The target was a PAS fold protein from Symmachiella. Its binding site combined aromatic and aliphatic side chains from helices and strands with loops bearing polar and charged groups. The starting binder was a 64-residue minibinder of three helices, with a long loop after the first.

Target sequence: MMINPGFPTYCYRVDACDDLVWVDAAWLAFARENGAAELTEKSVQGRSLWEFIADATTQSLYQEIHRRIRLTGQSSVIPIRCDSPNLKRQMQLTISCEPEGTLHYRSVLLRVELQPRFTLLEPSTKRTADELTMCSCCKKCLVEQTDWVELEIMAARLNLLENETAPCLLYSVCPGCTDAARSSSH

Starting binder sequence: SEEEEGRELLRIFYRHYPVYGDIMVAIFVEYWVKQALEEGVDDPELKKRFERLYEYLKRRRKKR

Modelled complex:
Amino acid sequence: MMINPGFPTYCYRVDACDDLVWVDAAWLAFARENGAAELTEKSVQGRSLWEFIADATTQSLYQEIHRRIRLTGQSSVIPIRCDSPNLKRQMQLTISCEPEGTLHYRSVLLRVELQPRFTLLEPSTKRTADELTMCSCCKKCLVEQTDWVELEIMAARLNLLENETAPCLLYSVCPGCTDAARSSSH
Amino acid sequence: SEEEEGRELLRIFYRHYPVYGDIMVAIFVEYWVKQALEEGVDDPELKKRFERLYEYLKRRRKKR
Repeated sequence: MMINPGFPTYCYRVDACDDLVWVDAAWLAFARENGAAELTEKSVQGRSLWEFIADATTQSLYQEIHRRIRLTGQSSVIPIRCDSPNLKRQMQLTISCEPEGTLHYRSVLLRVELQPRFTLLEPSTKRTADELTMCSCCKKCLVEQTDWVELEIMAARLNLLENETAPCLLYSVCPGCTDAARSSSH
Repeated sequence: SEEEEGRELLRIFYRHYPVYGDIMVAIFVEYWVKQALEEGVDDPELKKRFERLYEYLKRRRKKR
């Protein structure tokens, strides 16, 4: 079932050192809805963005984006998926330069689809020793070290087995999202 | 280094709690680790790693 989100927008800023300096009220409301209700504007201030990102590929890509935006002044526009187990959330992220090396992150929620419980994304799902690599931006999954396939295709494969367990997820960034992030908007 | 250990602990957490792992929600992880510890972690070695991760993230709150 598709839900019309009305294009909610969630913003935050990092300073020239990539430390968080501001989040807006919509972002804090999103945090409350997603298991982080104790976050406040004060509690995020001064925290390095990078201390929360485990995946070196994702961190390196965003550090490259930050350097390019600061050098050129040109914004980056990156499609991202921010799914929960029962919500498919398509977002568009815009990162833009502000004075003194401050970067503004603006995420717009473009599309929300209500979906049946997606065991792969449930926090409580028992994880096997198997590993599945997922793109942190678009959620495509890596198959046989070469092909990146849509999450929905992988979900269909899992649904046929009705499994109560799922593989561990490892995050990286697929080539499509890498290329998109490196492209300047005109 | 302490930062390398923290990152490894975070990687271990995401192997077991792999929901969202993206830039928009990255900061939420501190509260997800707290929640996992409150709900209980059956594997004692994994519990120790999550406790160290939570302590690491809490220490970073105090640095400015």

All structures and binding outcomes described here were predicted by computation, and none was measured. Each round altered the best design so far, termed the reference. Because replacements came in pairs, their individual roles could only be inferred.

Upon Arg7→Glu and Leu57→Ile, the modelled complex formed far less readily. In the binder's first helix, Arg7 had hydrogen-bonded to target Gln59 and the Ile53 backbone, whereas the shorter, acidic glutamate held no stable contact. In the third helix, isoleucine lost the leucine's contact with target Phe52 and its backbone hydrogen bond to target Arg47.

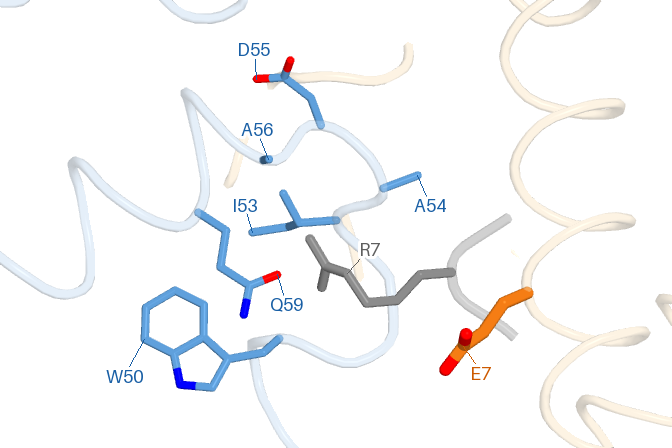
Arg7→Glu near target Ile53, Ala54 and Gln59, with the old side chain gray, the new one orange and target residues blue. Dashes in these pictures mark polar contacts in a single prediction; some don't hold up in repeat predictions, and the text doesn't count them.

With Ala26→Pro and Ile27→Pro in the binder's loop, the predicted complex seemed more loosely bound. Pro26 added target Tyr12 and Leu49 to the alanine's contact with Phe52, but Pro27 surrendered target Leu20 and Phe52 while gaining Val44. The smaller side chain at 27, or the rigidity of consecutive prolines, may have been responsible.

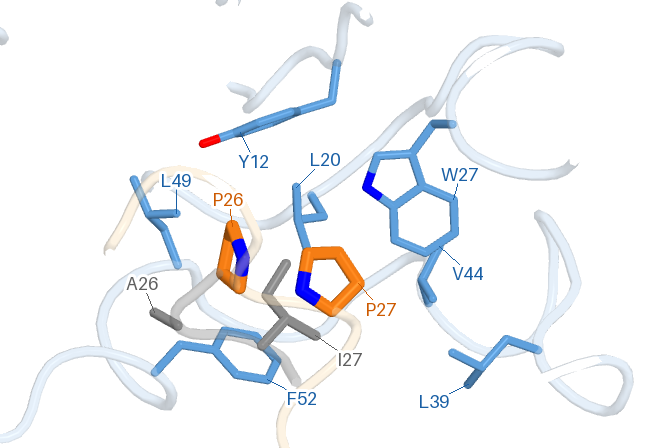
Ala26→Pro and Ile27→Pro among target Tyr12, Leu20, Trp27 and Phe52.

Against the reference, the Ile27→Lys and Phe28→Tyr variant lost on predicted affinity. Lysine brought a charge among hydrophobic residues and left target Phe52. At the start of the second helix, tyrosine hydrogen-bonded to the target's Trp27 backbone but gave up Phe30, Asn34 and Ala36. Added polarity probably suited this patch poorly.

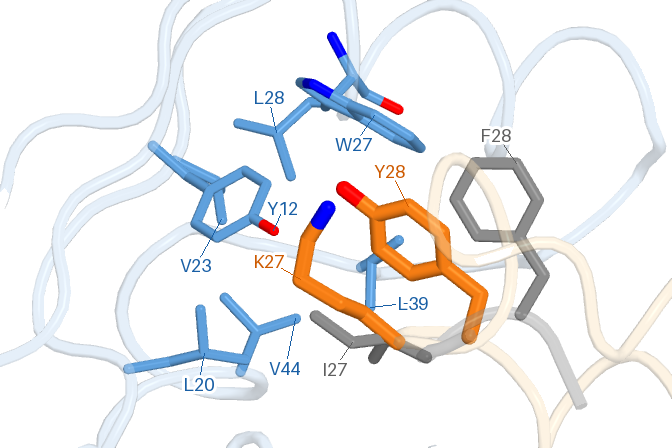
Ile27→Lys and Phe28→Tyr beside target Tyr12, Leu20, Trp27 and Leu39.

Following Arg7→Ala and Pro18→Leu, the complex showed greatly impaired binding in the prediction. Alanine could not reproduce the arginine's hydrogen bonds. In the loop, leucine reached target Leu121 but lost Arg127 and a backbone hydrogen bond to Tyr171. Both variants lacking Arg7 had thus fared badly, suggesting that it anchored the first helix.

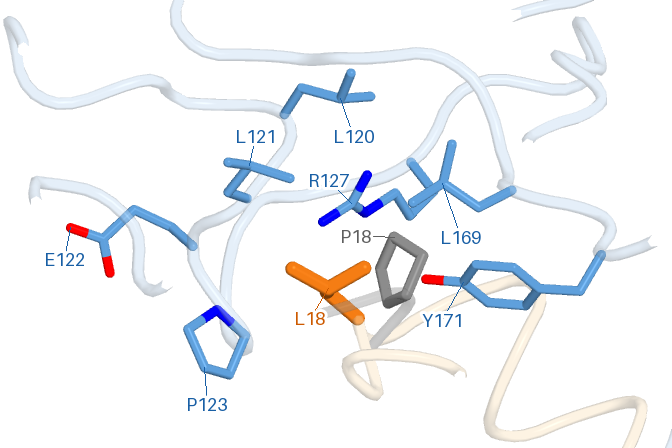
Pro18→Leu near target Leu121, Arg127, Leu169 and Tyr171.

For the Ile23→Val and Phe28→Met variant, the computed strength of binding persisted. Valine, in the loop, kept target Tyr62 and exchanged Leu49 and Ile53 for Tyr105. Methionine retained all the phenylalanine's partners except target Asn34, consistent with a flexible hydrophobic chain substituting for the ring.

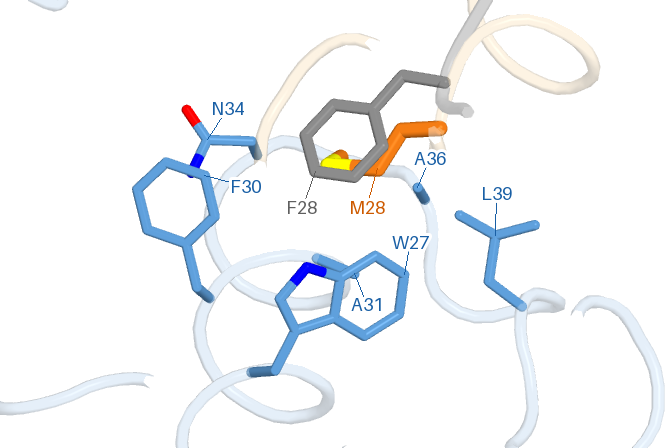
Phe28→Met among target Trp27, Phe30, Ala31 and Leu39.

Upon Ile23→Val and Leu57→Ala, the modelled complex formed less readily. Valine this time preserved the isoleucine's contacts, while alanine still touched target Phe52 but lost the backbone hydrogen bond to Arg47. Since Val23 had just been tolerated, the small side chain at 57 was the likelier cause.

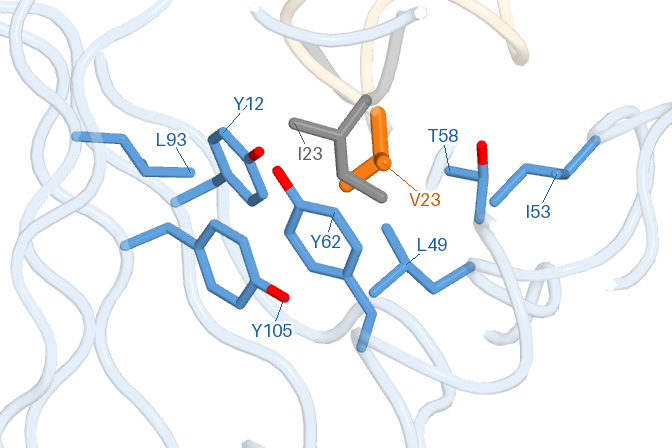
Ile23→Val near target Leu49, Ile53 and Tyr62.

With Arg61→Lys and Arg64→Gln at the binder's C-terminal end, the predicted complex seemed about as tightly bound. Arg61 had lain against target Arg47, and lysine only grazed it, perhaps trading lost contact for less charge repulsion. Position 64 was marginal to the interface before and after.

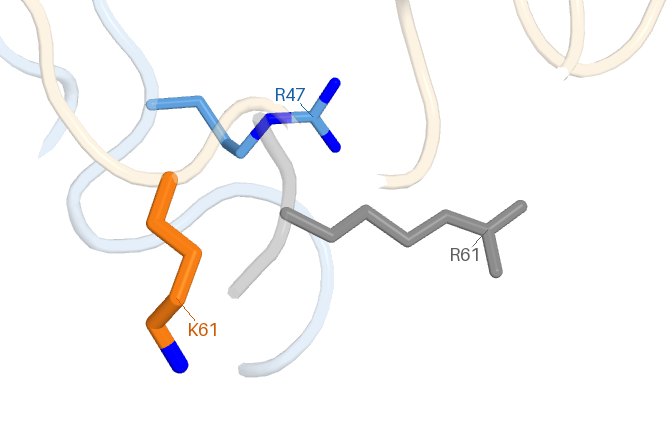
Arg61→Lys beside target Arg47.

Against the reference, the Asp22→Glu and Phe28→Asp variant lost heavily on predicted affinity. Asp22, in the loop, had formed a salt bridge with target Lys139, and Phe28 had nestled among target Trp27, Phe30 and Leu39. The variant could not be placed reliably, so its contacts were unknown, although burying a carboxylate in that hydrophobic patch would plausibly be costly.

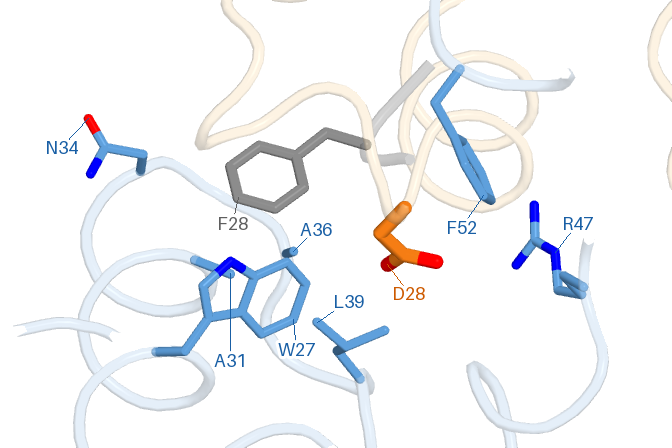
Phe28→Asp with target Trp27, Ala31 and Leu39.

Following Leu10→Val and Pro18→Ala, the complex showed essentially unchanged predicted binding. In the first helix, valine largely withdrew from target Phe52, Ile53 and Ala54, while alanine exchanged the proline's contacts for target Leu121. New contacts from binder Tyr14 and Ile27 may have compensated. Proline thus appeared dispensable at 18.

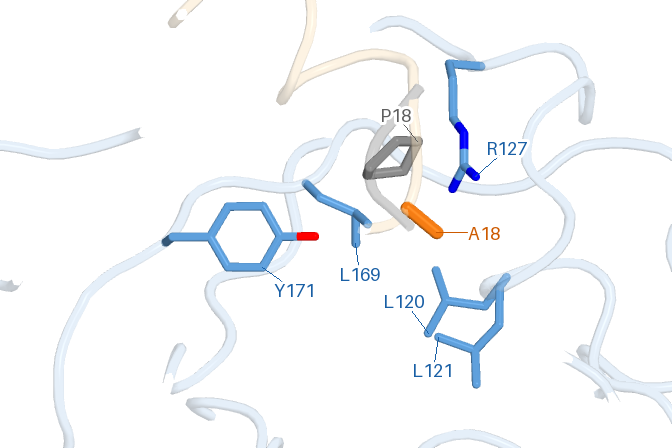
Pro18→Ala near target Leu121, Arg127 and Leu169.

For the Arg15→Lys and Leu57→Tyr variant, the computed strength of binding grew. In the first helix, lysine preserved the salt bridge to target Glu131 and contacts with Cys168 and Leu170. Tyrosine kept the leucine's interactions, lay against target Glu51 and hydrogen-bonded to its backbone, making it the more probable source of the gain. Both replacements entered the reference.

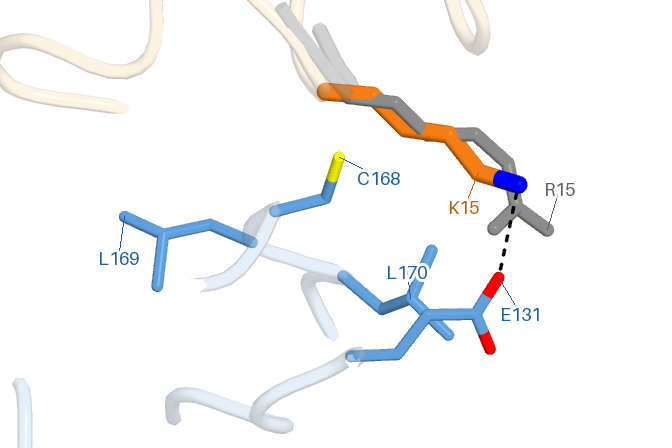
Arg15→Lys beside target Glu131, Cys168 and Leu170.

Upon Tyr20→Pro and Met24→Leu in the loop, the modelled complex formed about as readily, and the reference stood. Proline lost the tyrosine's hydrogen bond to target Asn34 and most of its contact with Asp83 and Ser84. Leucine, hydrophobic like methionine, retained target Tyr10, Phe30 and Met91 and added Ser107, possibly offsetting that loss.

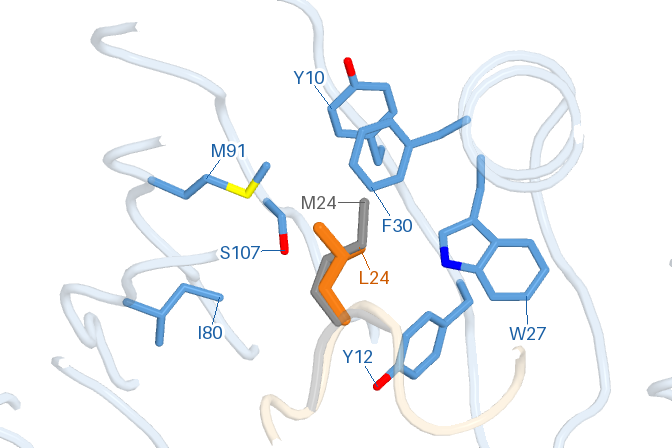
Met24→Leu among target Tyr10, Phe30, Met91 and Ser107.

With Glu30→Gln and Arg64→Leu, the predicted complex seemed more loosely bound. In the second helix, the salt bridge from Glu30 to target Arg47 became a hydrogen bond from a neutral amide, presumably a weaker attraction. Leucine touched target Gly46 as the arginine had.

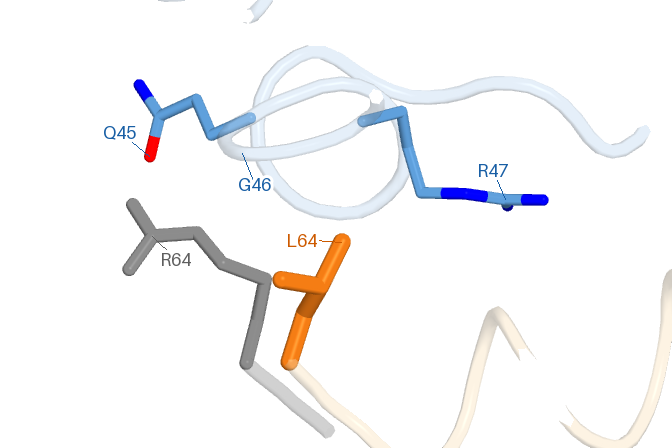
Arg64→Leu near target Gln45, Gly46 and Arg47.

Against the reference, the His16→Gln and Tyr17→Met variant lost on predicted affinity. Position 16, ending the first helix, remained peripheral, but methionine only brushed target Pro123, on which the tyrosine had rested. Aromatic rings pair well with proline, so this loss may have mattered.

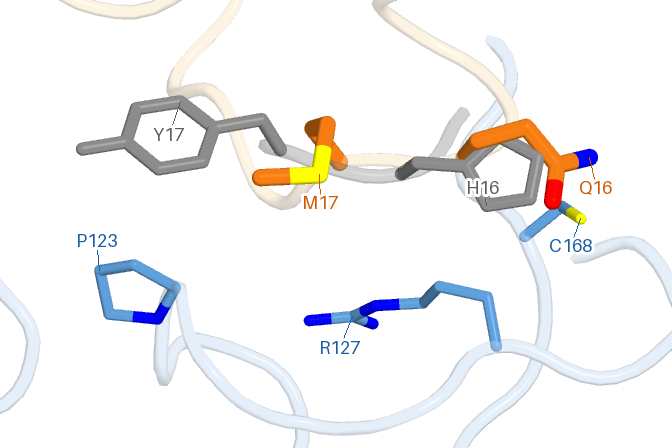
His16→Gln and Tyr17→Met near target Pro123, Arg127 and Cys168.

Following Asp22→Lys and Tyr56→Phe, the complex showed impaired predicted binding. The charge reversal removed contact with target Cys82 and the salt bridge to Lys139, which may have repelled the incoming lysine. In the third helix, position 56 lost only a faint contact with target Glu51.

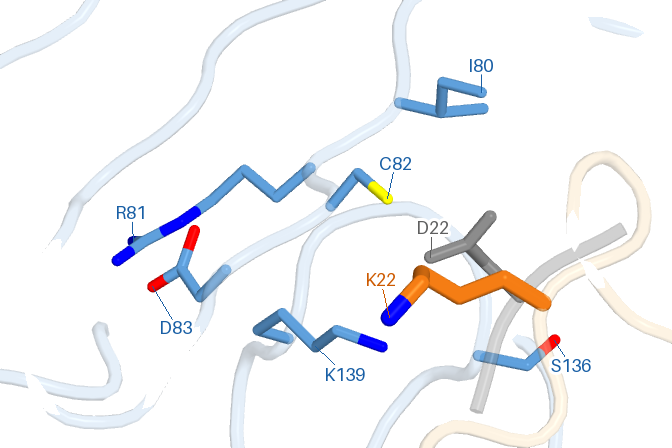
Asp22→Lys near target Cys82, Ser136 and Lys139.

For the Gly21→Ser and Ala26→Pro variant, the computed strength of binding grew greatly. Serine met target Cys82, where glycine had made only glancing contacts nearby. Proline extended the alanine's contact with target Phe52 to Tyr12, Leu20, Trp27 and Leu49. Unlike in the earlier Pro26 variant, binder Ile27 remained, which may have let the ring fill this hydrophobic recess profitably. Both replacements could also have stiffened the loop, and both entered the reference. Binder Asp22 lost its salt bridge, which was apparently not essential.

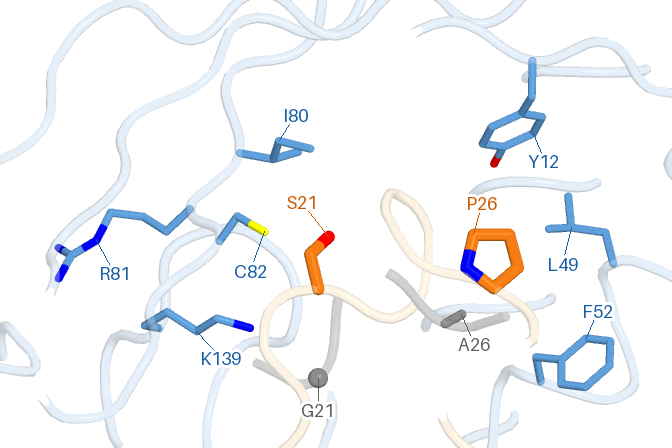
Gly21→Ser and Ala26→Pro with target Tyr12, Leu49, Phe52 and Cys82.

Upon Val19→Glu and Trp32→Phe, the modelled complex formed far less readily. In the loop, glutamate shifted to target Pro123, abandoning the valine's contact and backbone hydrogen bond with Tyr171. In the second helix, phenylalanine lacked the indole NH that can donate a hydrogen bond, and lost both the tryptophan's bond to the target's Asn34 backbone and its contact with Gly35.

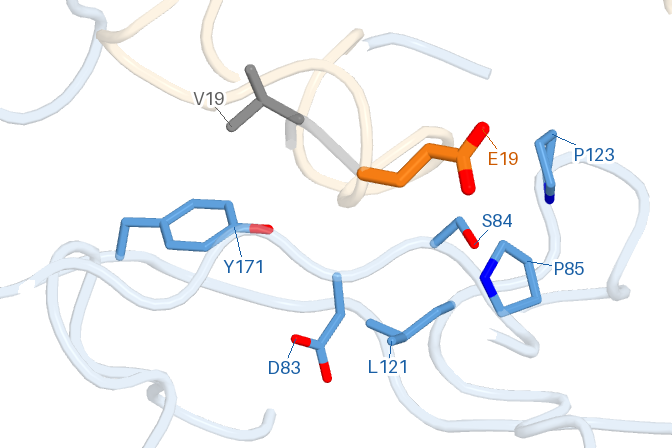
Val19→Glu near target Pro123 and Tyr171.

With Phe28→Met and Tyr57→Leu, the predicted complex seemed more loosely bound. Methionine, tolerated earlier, here retained only target Ala31 and Asn34. Leucine regained a backbone hydrogen bond to target Arg47 but lost the tyrosine's hold on Glu51 and Phe52. Either replacement could have contributed.

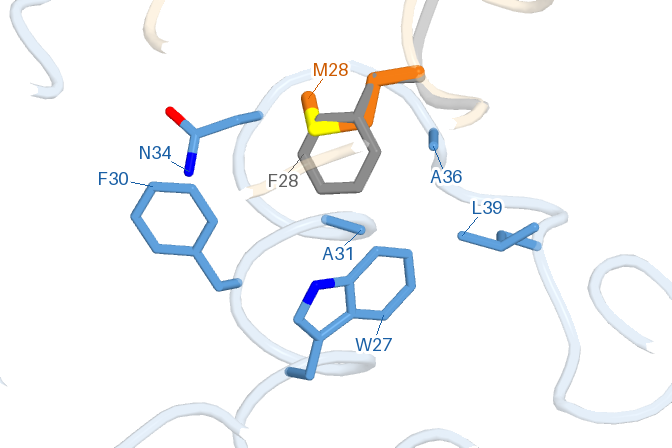
Phe28→Met among target Trp27, Phe30, Ala31 and Asn34.

Against the reference, the Lys15→Met and Arg64→Leu variant lost heavily on predicted affinity. Methionine kept the contacts with target Cys168 and Leu170 but could not pair with Glu131, suggesting that the charge mattered. Leucine forfeited a hydrogen bond that Arg64 now made to the target's Gly46 backbone. Binder Met24 also slipped from target Tyr10, Trp27 and Phe30.

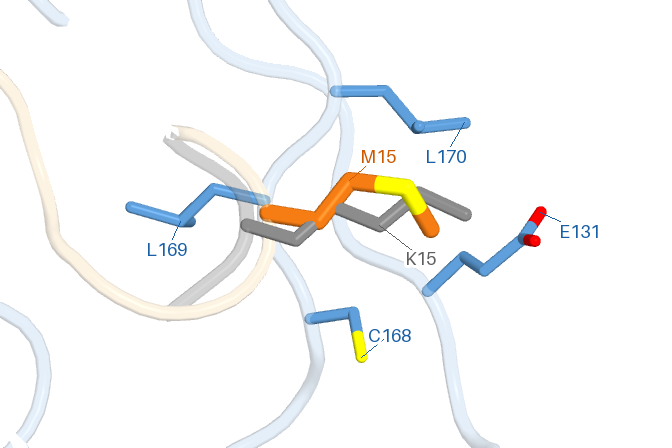
Lys15→Met beside target Glu131, Cys168 and Leu170.

The best design overall carried Arg15→Lys, Gly21→Ser, Ala26→Pro and Leu57→Tyr. It was predicted to bind far better than the starting binder, with a confidently modelled interface.

Final binder sequence: SEEEEGRELLRIFYKHYPVYSDIMVPIFVEYWVKQALEEGVDDPELKKRFERLYEYYKRRRKKR

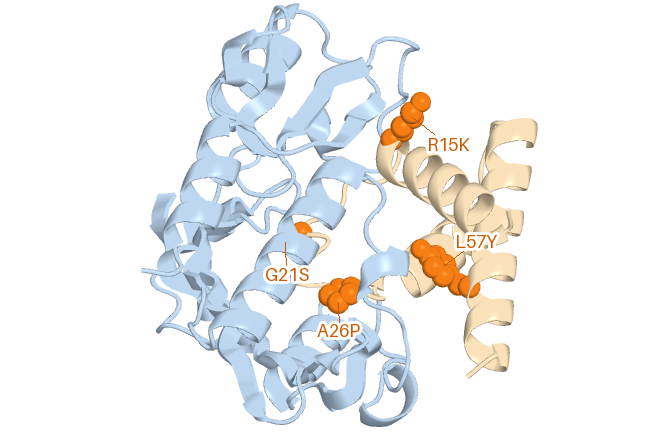
The whole final complex, with the target pale blue, the binder pale orange and side chains differing from the start as orange spheres.

Taken together, the predictions favored a hydrophobic centre at binder positions 23 to 28, facing target Tyr12, Trp27, Phe30, Leu49 and Phe52. Aliphatic side chains suited 23 and 24, proline suited 26 when accompanied by Ser21 and Ile27, and phenylalanine was the most dependable choice at 28. Around this centre they favored arginine at 7 for target Gln59, a positive charge at 15 for target Glu131, an acid at 30 for target Arg47, and tryptophan at 32 and tyrosine at 57 to hydrogen-bond to the target's backbone. Tyr17 and Val19 also seemed worth retaining, whereas binder positions 10, 18, 20 and 61 tolerated some change. With the caveat that no replacement was tested alone, the predictions argued against charge at 27 or 28, consecutive prolines at 26 and 27, lysine at 22, leucine at 64, and removal of the charges at 7, 15 and 30.